Editing a nanobody against a Micropruina glucosyltransferase

The starting design was a 113-residue nanobody (VHH) set against a mostly helical surface of processive diacylglycerol beta-glucosyltransferase from Micropruina sp. Every structure and outcome below reflects a computed view of the interface, and none was measured at the bench.

Target sequence, possibly a single domain of the enzyme: MPELMAAADVLITKAGPGTISEGFISGLPIILYSRLPGQEEGNVLYVIGEGAGTWAPEPAMVVSVIQNWLKHPDRLSETTAASRSVARPLAARQIAQHLMKVVRGE

Starting design: QVQLVESGGGLVQPGRSLRLSCAASGYTVSSSTSAWYRQAPGKQRELVASIYKDGGTTYADSVKGRFTISRDNGKNTVYLQMNSLKPEDTAVYYCNVLNGYYWGQGTQVTVSS

Predicted complex (target, then binder):
């Protein structure tokens, strides 16, 4: 596992689709510090656009995000809730859609 | 193509006010969290203020009560109103949008004396 530098309640990760999916499944707010240009920008924009995380490519920015969440736990809770909300309907919908394709023989 | 242009910095005396502007193009600032950071010489970049999608705001303790972050959705611009400026507010001020993803070039604020 690269190297989840996670506190117990926050996922700090590269913008890999696998680790992001694990963050959503775990209902964690996500700090993204790196991405592969061209390949992973959409992953970053998706996490951030859903309100489930923050882009922080420098260590000082990661620290600032964490400090802000410690001082404003309502904003951490909001980010956590956004992460959980993405995981539930997306996972269920994708599973249902996949099963329907199998049933239909598509 | 997203571009952020900060303006409004300058040299001012202690106790005075400045308003910083961060005009965005290629991105709608009201669709995410925007923020102002600052970096003084020899120090790490620190978060100063944030404005969230819902319009809520948060502030660093060192600026609370003196600084106000706001945005004008019609002008697609984020502002930082800085009142009662102190020498320790001297720094390059940077805006960002989309939760830290897009950054401006910075504007210098110097509070002299």

Numbering runs sequentially along each chain, without an antibody scheme. In the binder's CDR3, Leu98 and Asn99 leaned on target Ile48, and Asn99 hydrogen-bonded to the backbone of target Gly53 and Trp55. Tyr101 lay across target Val44, Leu45, Ile48 and Trp55 and hydrogen-bonded to Glu41. In CDR2, Tyr52 hydrogen-bonded to target Asn68, Asp54 formed a salt bridge with target Arg75, and Thr58 rested on target His72. Framework residues Gln44, Leu47, Asp61 and Trp103 met target Ala60, Asn68, Lys71 and Met61, respectively. Each candidate was made from the best design so far, the incumbent, and compared with it.

Relative to the starting design, p.Asn99Ser made the predicted interaction neither stronger nor weaker. Serine kept the main-chain bond to target Trp55 and the contact with Ile48, trading the bond to Gly53 for a backbone bond to Thr54. Binder Tyr101 slipped off target Ile48. A small polar residue seemed an adequate substitute beside this strand, but the starting design remained the incumbent.

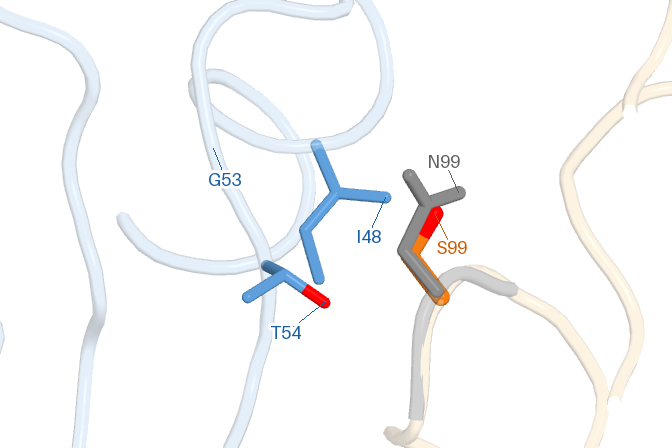
The p.Asn99Ser edit, with the old side chain in gray, the new one in orange, and target Ile48, Gly53 and Thr54 in blue. Throughout, dashed lines are the polar contacts of just the one model drawn; the discussion ignores those that don't recur across predictions.

The p.Tyr59Asn edit in CDR2 left predicted affinity about the same. Tyrosine had only grazed target Lys71 and His72, and asparagine still brushed Lys71, so the ring probably contributed little. The edit was not kept.

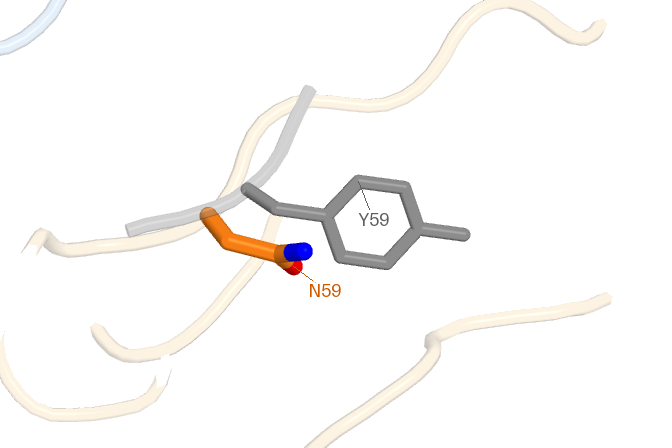
The p.Tyr59Asn edit, with no target residue near enough to draw.

In silico, p.Asp54Tyr in CDR2 lowered affinity sharply. Aspartate had paired with target Arg75, despite lying near the like-charged Glu78. The tyrosine variant could not be placed reliably, so its contacts were unknown, although losing the charge that held Arg75 was a plausible cause. Asp54 stayed.

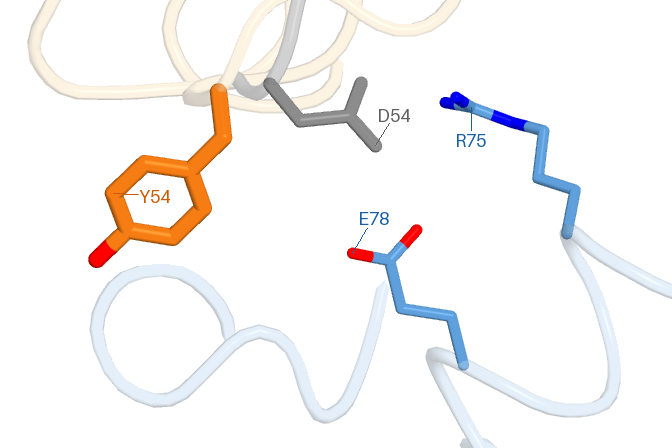
The p.Asp54Tyr edit beside target Arg75 and Glu78.

At the base of CDR3, p.Leu98Arg raised predicted binding. Leucine had touched target Ile48, while arginine lay against both Leu45 and Ile48. No salt bridge appeared, which suggested that the benefit came from reach: arginine's long hydrocarbon stem can cover a nonpolar surface while its charged tip stays in water. This candidate became the incumbent.

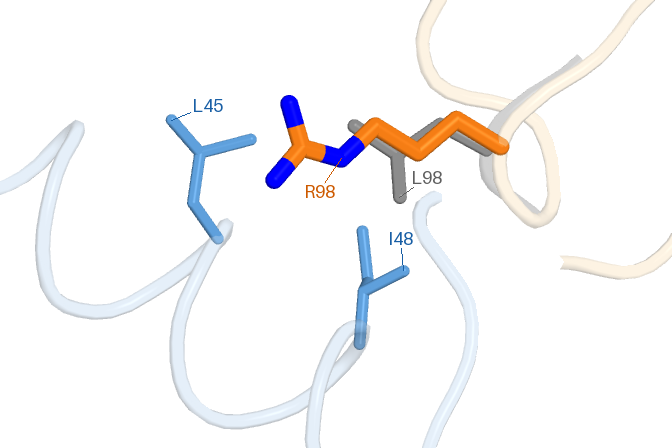
The p.Leu98Arg edit with target Leu45 and Ile48.

With p.Asn99Tyr, the binder was expected to bind less readily. Tyrosine preserved the contact with target Ile48 and the main-chain bond to Trp55, but neighboring binder Arg98 lost its hold on target Leu45. The bulky ring may have shifted the loop in a way that serine had not. Asn99 was retained.

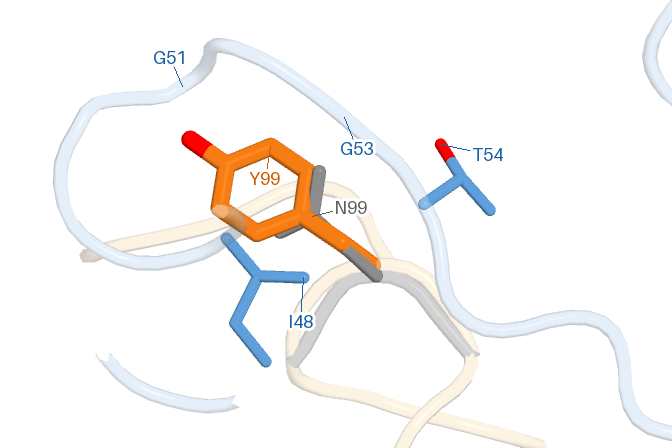
The p.Asn99Tyr edit with target Ile48, Gly51, Gly53 and Thr54.

Relative to the incumbent, p.Tyr52Val in CDR2 made the modelled interaction much weaker. Valine still touched target Arg75 but could not supply the hydrogen bond to Asn68, and the salt bridge from binder Asp54 to Arg75 disappeared too. New packing of binder Thr58 against target Asn68 did not compensate. Tyrosine apparently both bonded to the helix and helped position Arg75, and it stayed.

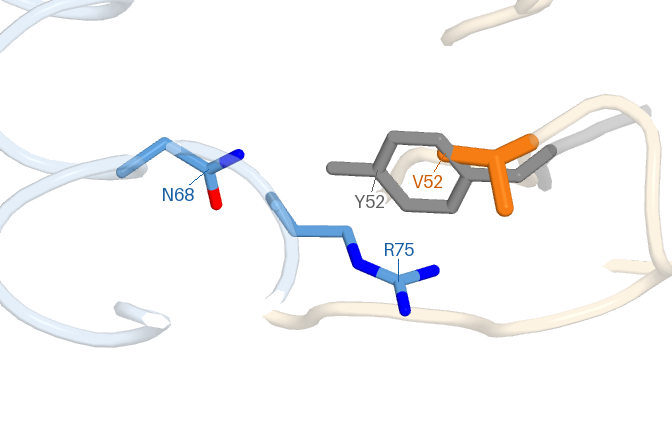
The p.Tyr52Val edit with target Asn68 and Arg75.

The p.Ser31Lys edit in CDR1 made no appreciable difference to computed affinity. Neither residue held a lasting contact with the target, so the added charge seemed to have no partner. The incumbent was unchanged.

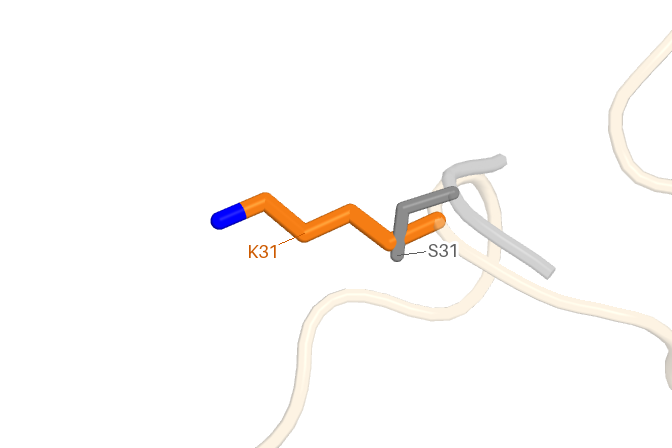
The p.Ser31Lys edit, with no target residue in drawing range.

In silico, p.Thr58His in CDR2 lowered affinity greatly. In the incumbent, threonine hydrogen-bonded to target Asn68 and rested on His72; histidine bonded to and packed against both. Nearby, binder Leu47 moved from target Asn68 to Ser64, and binder Tyr37 reached target Met61. These richer contacts did not explain the loss, though the framework shifts hinted at a changed seating. The edit was dropped.

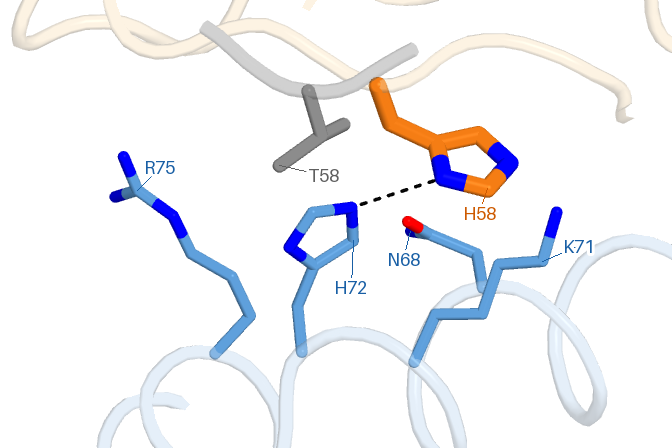
The p.Thr58His edit among target Asn68, Lys71, His72 and Arg75.

In CDR3, p.Tyr101Trp raised modelled binding. Tryptophan gave up tyrosine's hydrogen bond to target Glu41 and packed against that residue instead, while still covering Val44, Leu45, Ile48 and Trp55. On this largely hydrophobic patch, a broader ring was probably worth more than the hydroxyl. The new incumbent carried Arg98 and Trp101.

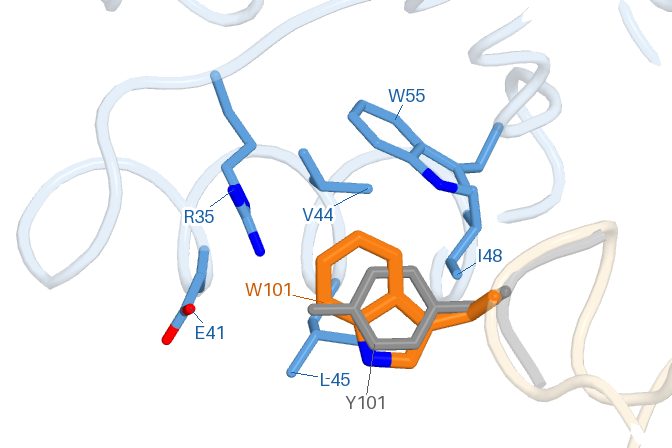
The p.Tyr101Trp edit with target Arg35, Glu41, Val44, Leu45, Ile48 and Trp55.

Carrying p.Thr58Ile, the binder was predicted to engage the target less readily. Isoleucine is branched like threonine but lacks its hydroxyl, and it touched target Asn68 and His72 without the hydrogen bond to Asn68. Binder Leu47 also lost a backbone bond to target Ser64 and its contact with Asn68. Nonpolar packing seemed insufficient here, and Thr58 stayed.

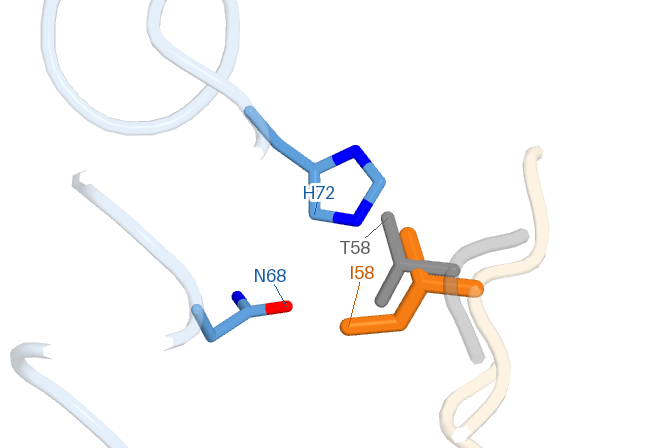
The p.Thr58Ile edit with target Asn68 and His72.

Against the incumbent, p.Gly56Glu in CDR2 made the computed interaction weaker. Glycine had scarcely reached target Arg75. Glutamate packed against it and formed a salt bridge, and binder Tyr59 gained a backbone bond to target Lys71, but the new carboxylate also sat near target Asp74. Repulsion, or the loss of glycine's backbone freedom, may have outweighed the gains. The edit was set aside.

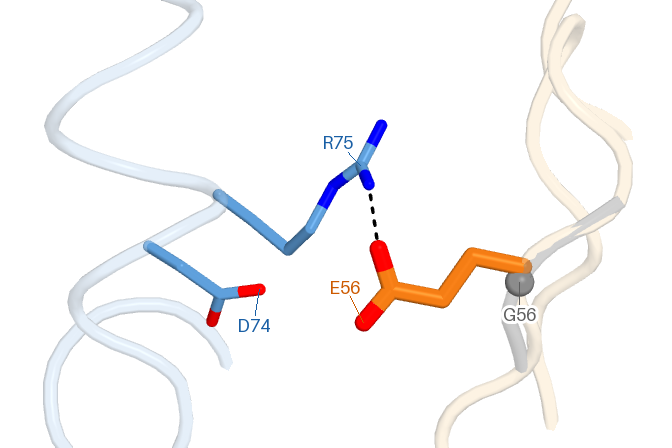
The p.Gly56Glu edit beside target Asp74 and Arg75.

The p.Gly56Ser edit compromised predicted affinity, despite adding a hydrogen bond to target Arg75. Serine is uncharged, so repulsion could not account for both results at this position. The more economical inference was that the loop favored glycine, which adopts backbone angles that strain other residues. Gly56 was kept.

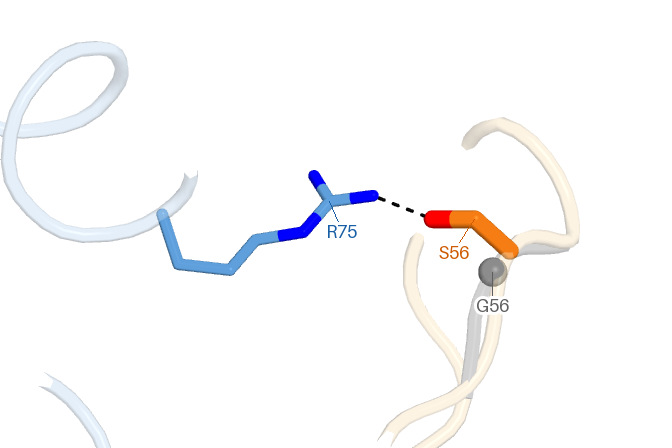
The p.Gly56Ser edit beside target Arg75.

In silico, p.Thr58Gln lowered affinity by a wide margin. Glutamine lay against target His72 and hydrogen-bonded to it, but the bond to Asn68 was gone. Taken with histidine and isoleucine, this suggested that the site suited threonine's combination of small size and a hydroxyl. The incumbent stood.

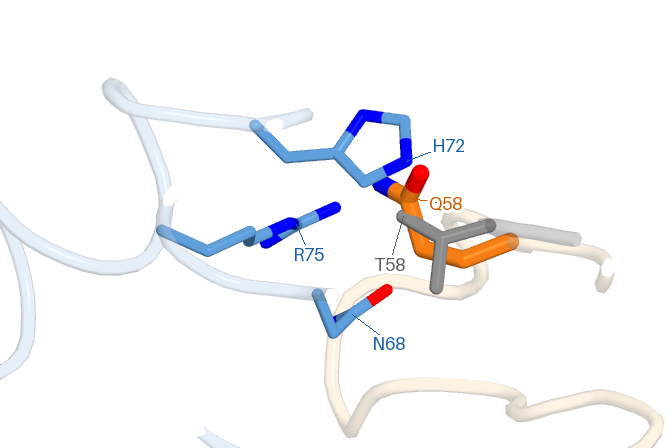
The p.Thr58Gln edit with target Asn68, His72 and Arg75.

In CDR1, p.Ser32Asn raised expected binding. Serine had made no persistent contact, whereas the longer asparagine hydrogen-bonded to the backbone of target Ile48. Binder Asn99 gained bonds to target Thr54 and the Gly53 backbone, and binder Tyr59 gained a backbone bond to target Lys71. Binder Arg98 and Asn99 both stopped packing against Ile48, a cost the polar network apparently repaid. Asn32 joined Arg98 and Trp101 in the incumbent.

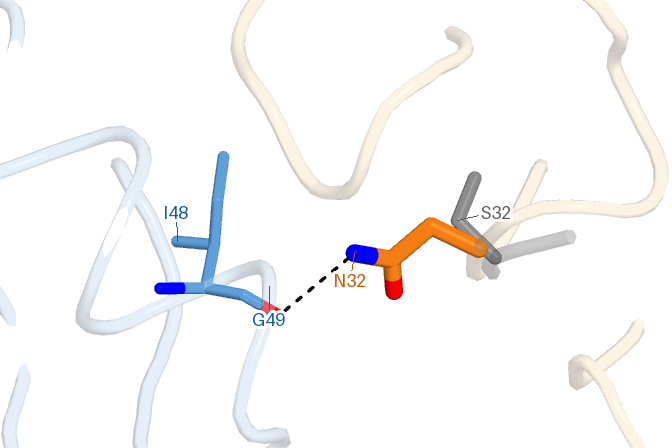
The p.Ser32Asn edit with target Ile48 and Gly49.

With the reversion p.Trp101Tyr, the modelled binder bound less readily. Tyrosine recovered the hydrogen bond to target Glu41 and touched Ile48, which tryptophan no longer did in this incumbent, while binder Tyr59 lost its backbone bond to target Lys71. The local contacts alone did not explain the decline, but it agreed with the earlier preference for the larger ring. Trp101 stayed.

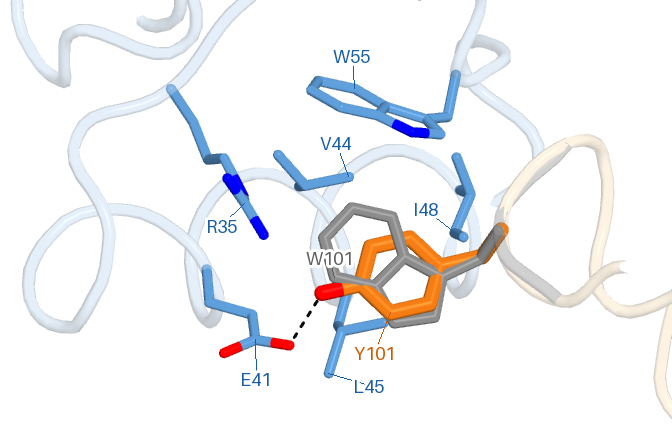
The p.Trp101Tyr edit with target Arg35, Glu41, Val44, Leu45, Ile48 and Trp55.

Relative to the incumbent, p.Tyr59Phe left the predicted interaction about as strong. The backbone bond to target Lys71 was lost, and phenylalanine only skimmed His72. As with asparagine earlier, the side chain here seemed to matter little, and the edit was not carried forward.

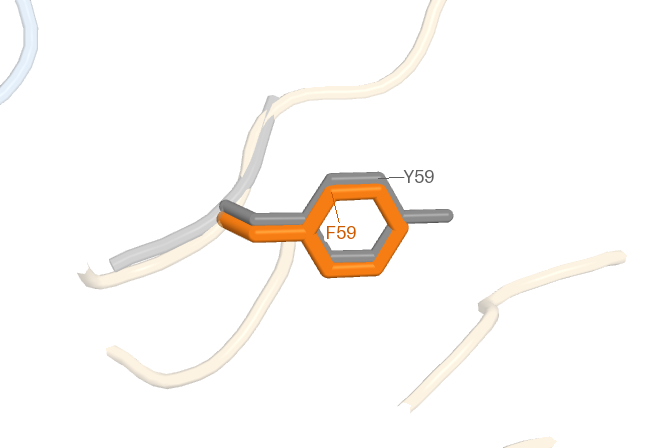
The p.Tyr59Phe edit, with no target residue close enough to show.

The p.Asn99Phe edit severely compromised computed affinity. Asparagine had been hydrogen-bonded along target Gly53, Thr54 and Trp55, and the phenylalanine variant yielded no trustworthy placement to compare. With serine tolerated and tyrosine unfavorable, a bulky ring probably fitted poorly beside the strand, particularly one with no polar group. Asn99 was kept.

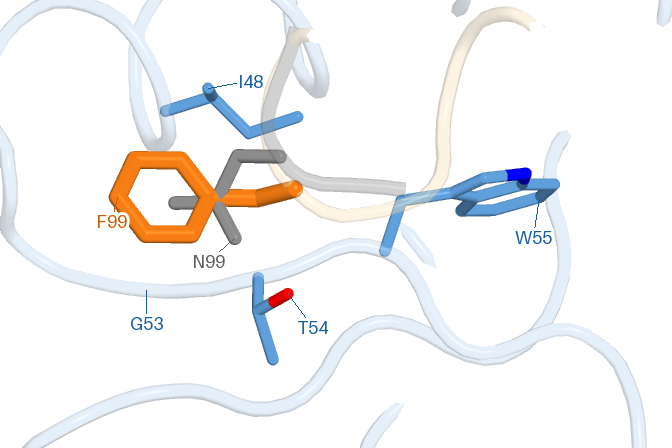
The p.Asn99Phe edit with target Ile48, Gly53, Thr54 and Trp55.

The best design overall combined p.Ser32Asn, p.Leu98Arg and p.Tyr101Trp. It was predicted to bind far better than the starting design, and its interface was modelled with confidence.

Final sequence: QVQLVESGGGLVQPGRSLRLSCAASGYTVSSNTSAWYRQAPGKQRELVASIYKDGGTTYADSVKGRFTISRDNGKNTVYLQMNSLKPEDTAVYYCNVRNGWYWGQGTQVTVSS

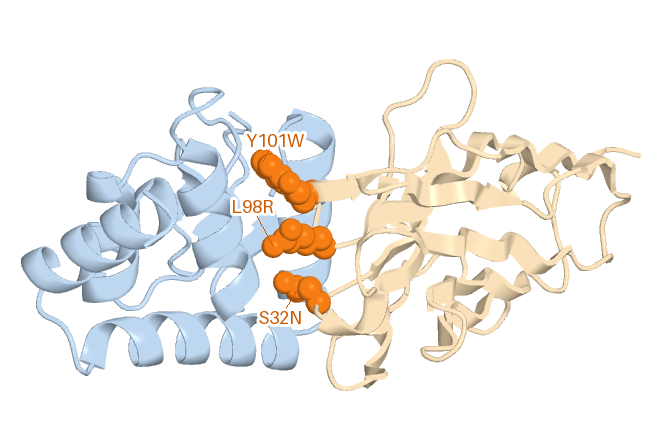
The whole final complex, with the target in pale blue, the binder in pale orange, and side chains that differ from the start as orange spheres.

Around the target's Glu41 to Ile48 helix and Trp55, the predictions favored broad coverage: tryptophan over tyrosine at binder position 101, and a long side chain such as arginine at 98 to reach target Leu45. Beside that patch they favored compact polar residues, with asparagine at binder position 32 bonding to the target's Ile48 backbone and asparagine at 99 following its Gly53 to Trp55 strand. Serine was also tolerated at 99 in the starting design.

Around target Asn68, His72 and Arg75, the predictions favored the original CDR2: a hydrogen-bonding aromatic at Tyr52, a negative charge at Asp54, no side chain at Gly56 and a small hydroxyl-bearing residue at Thr58. Framework Gln44, Leu47, Asp61 and Trp103 stayed in the interface but were never varied, and edits at binder positions 31 and 59 changed little. The changes to avoid were aromatic rings at 99, larger residues at 56 or 58, and removal of the Tyr52 ring or Asp54 charge. Extra hydrogen bonds or salt bridges did not by themselves guarantee better predicted binding.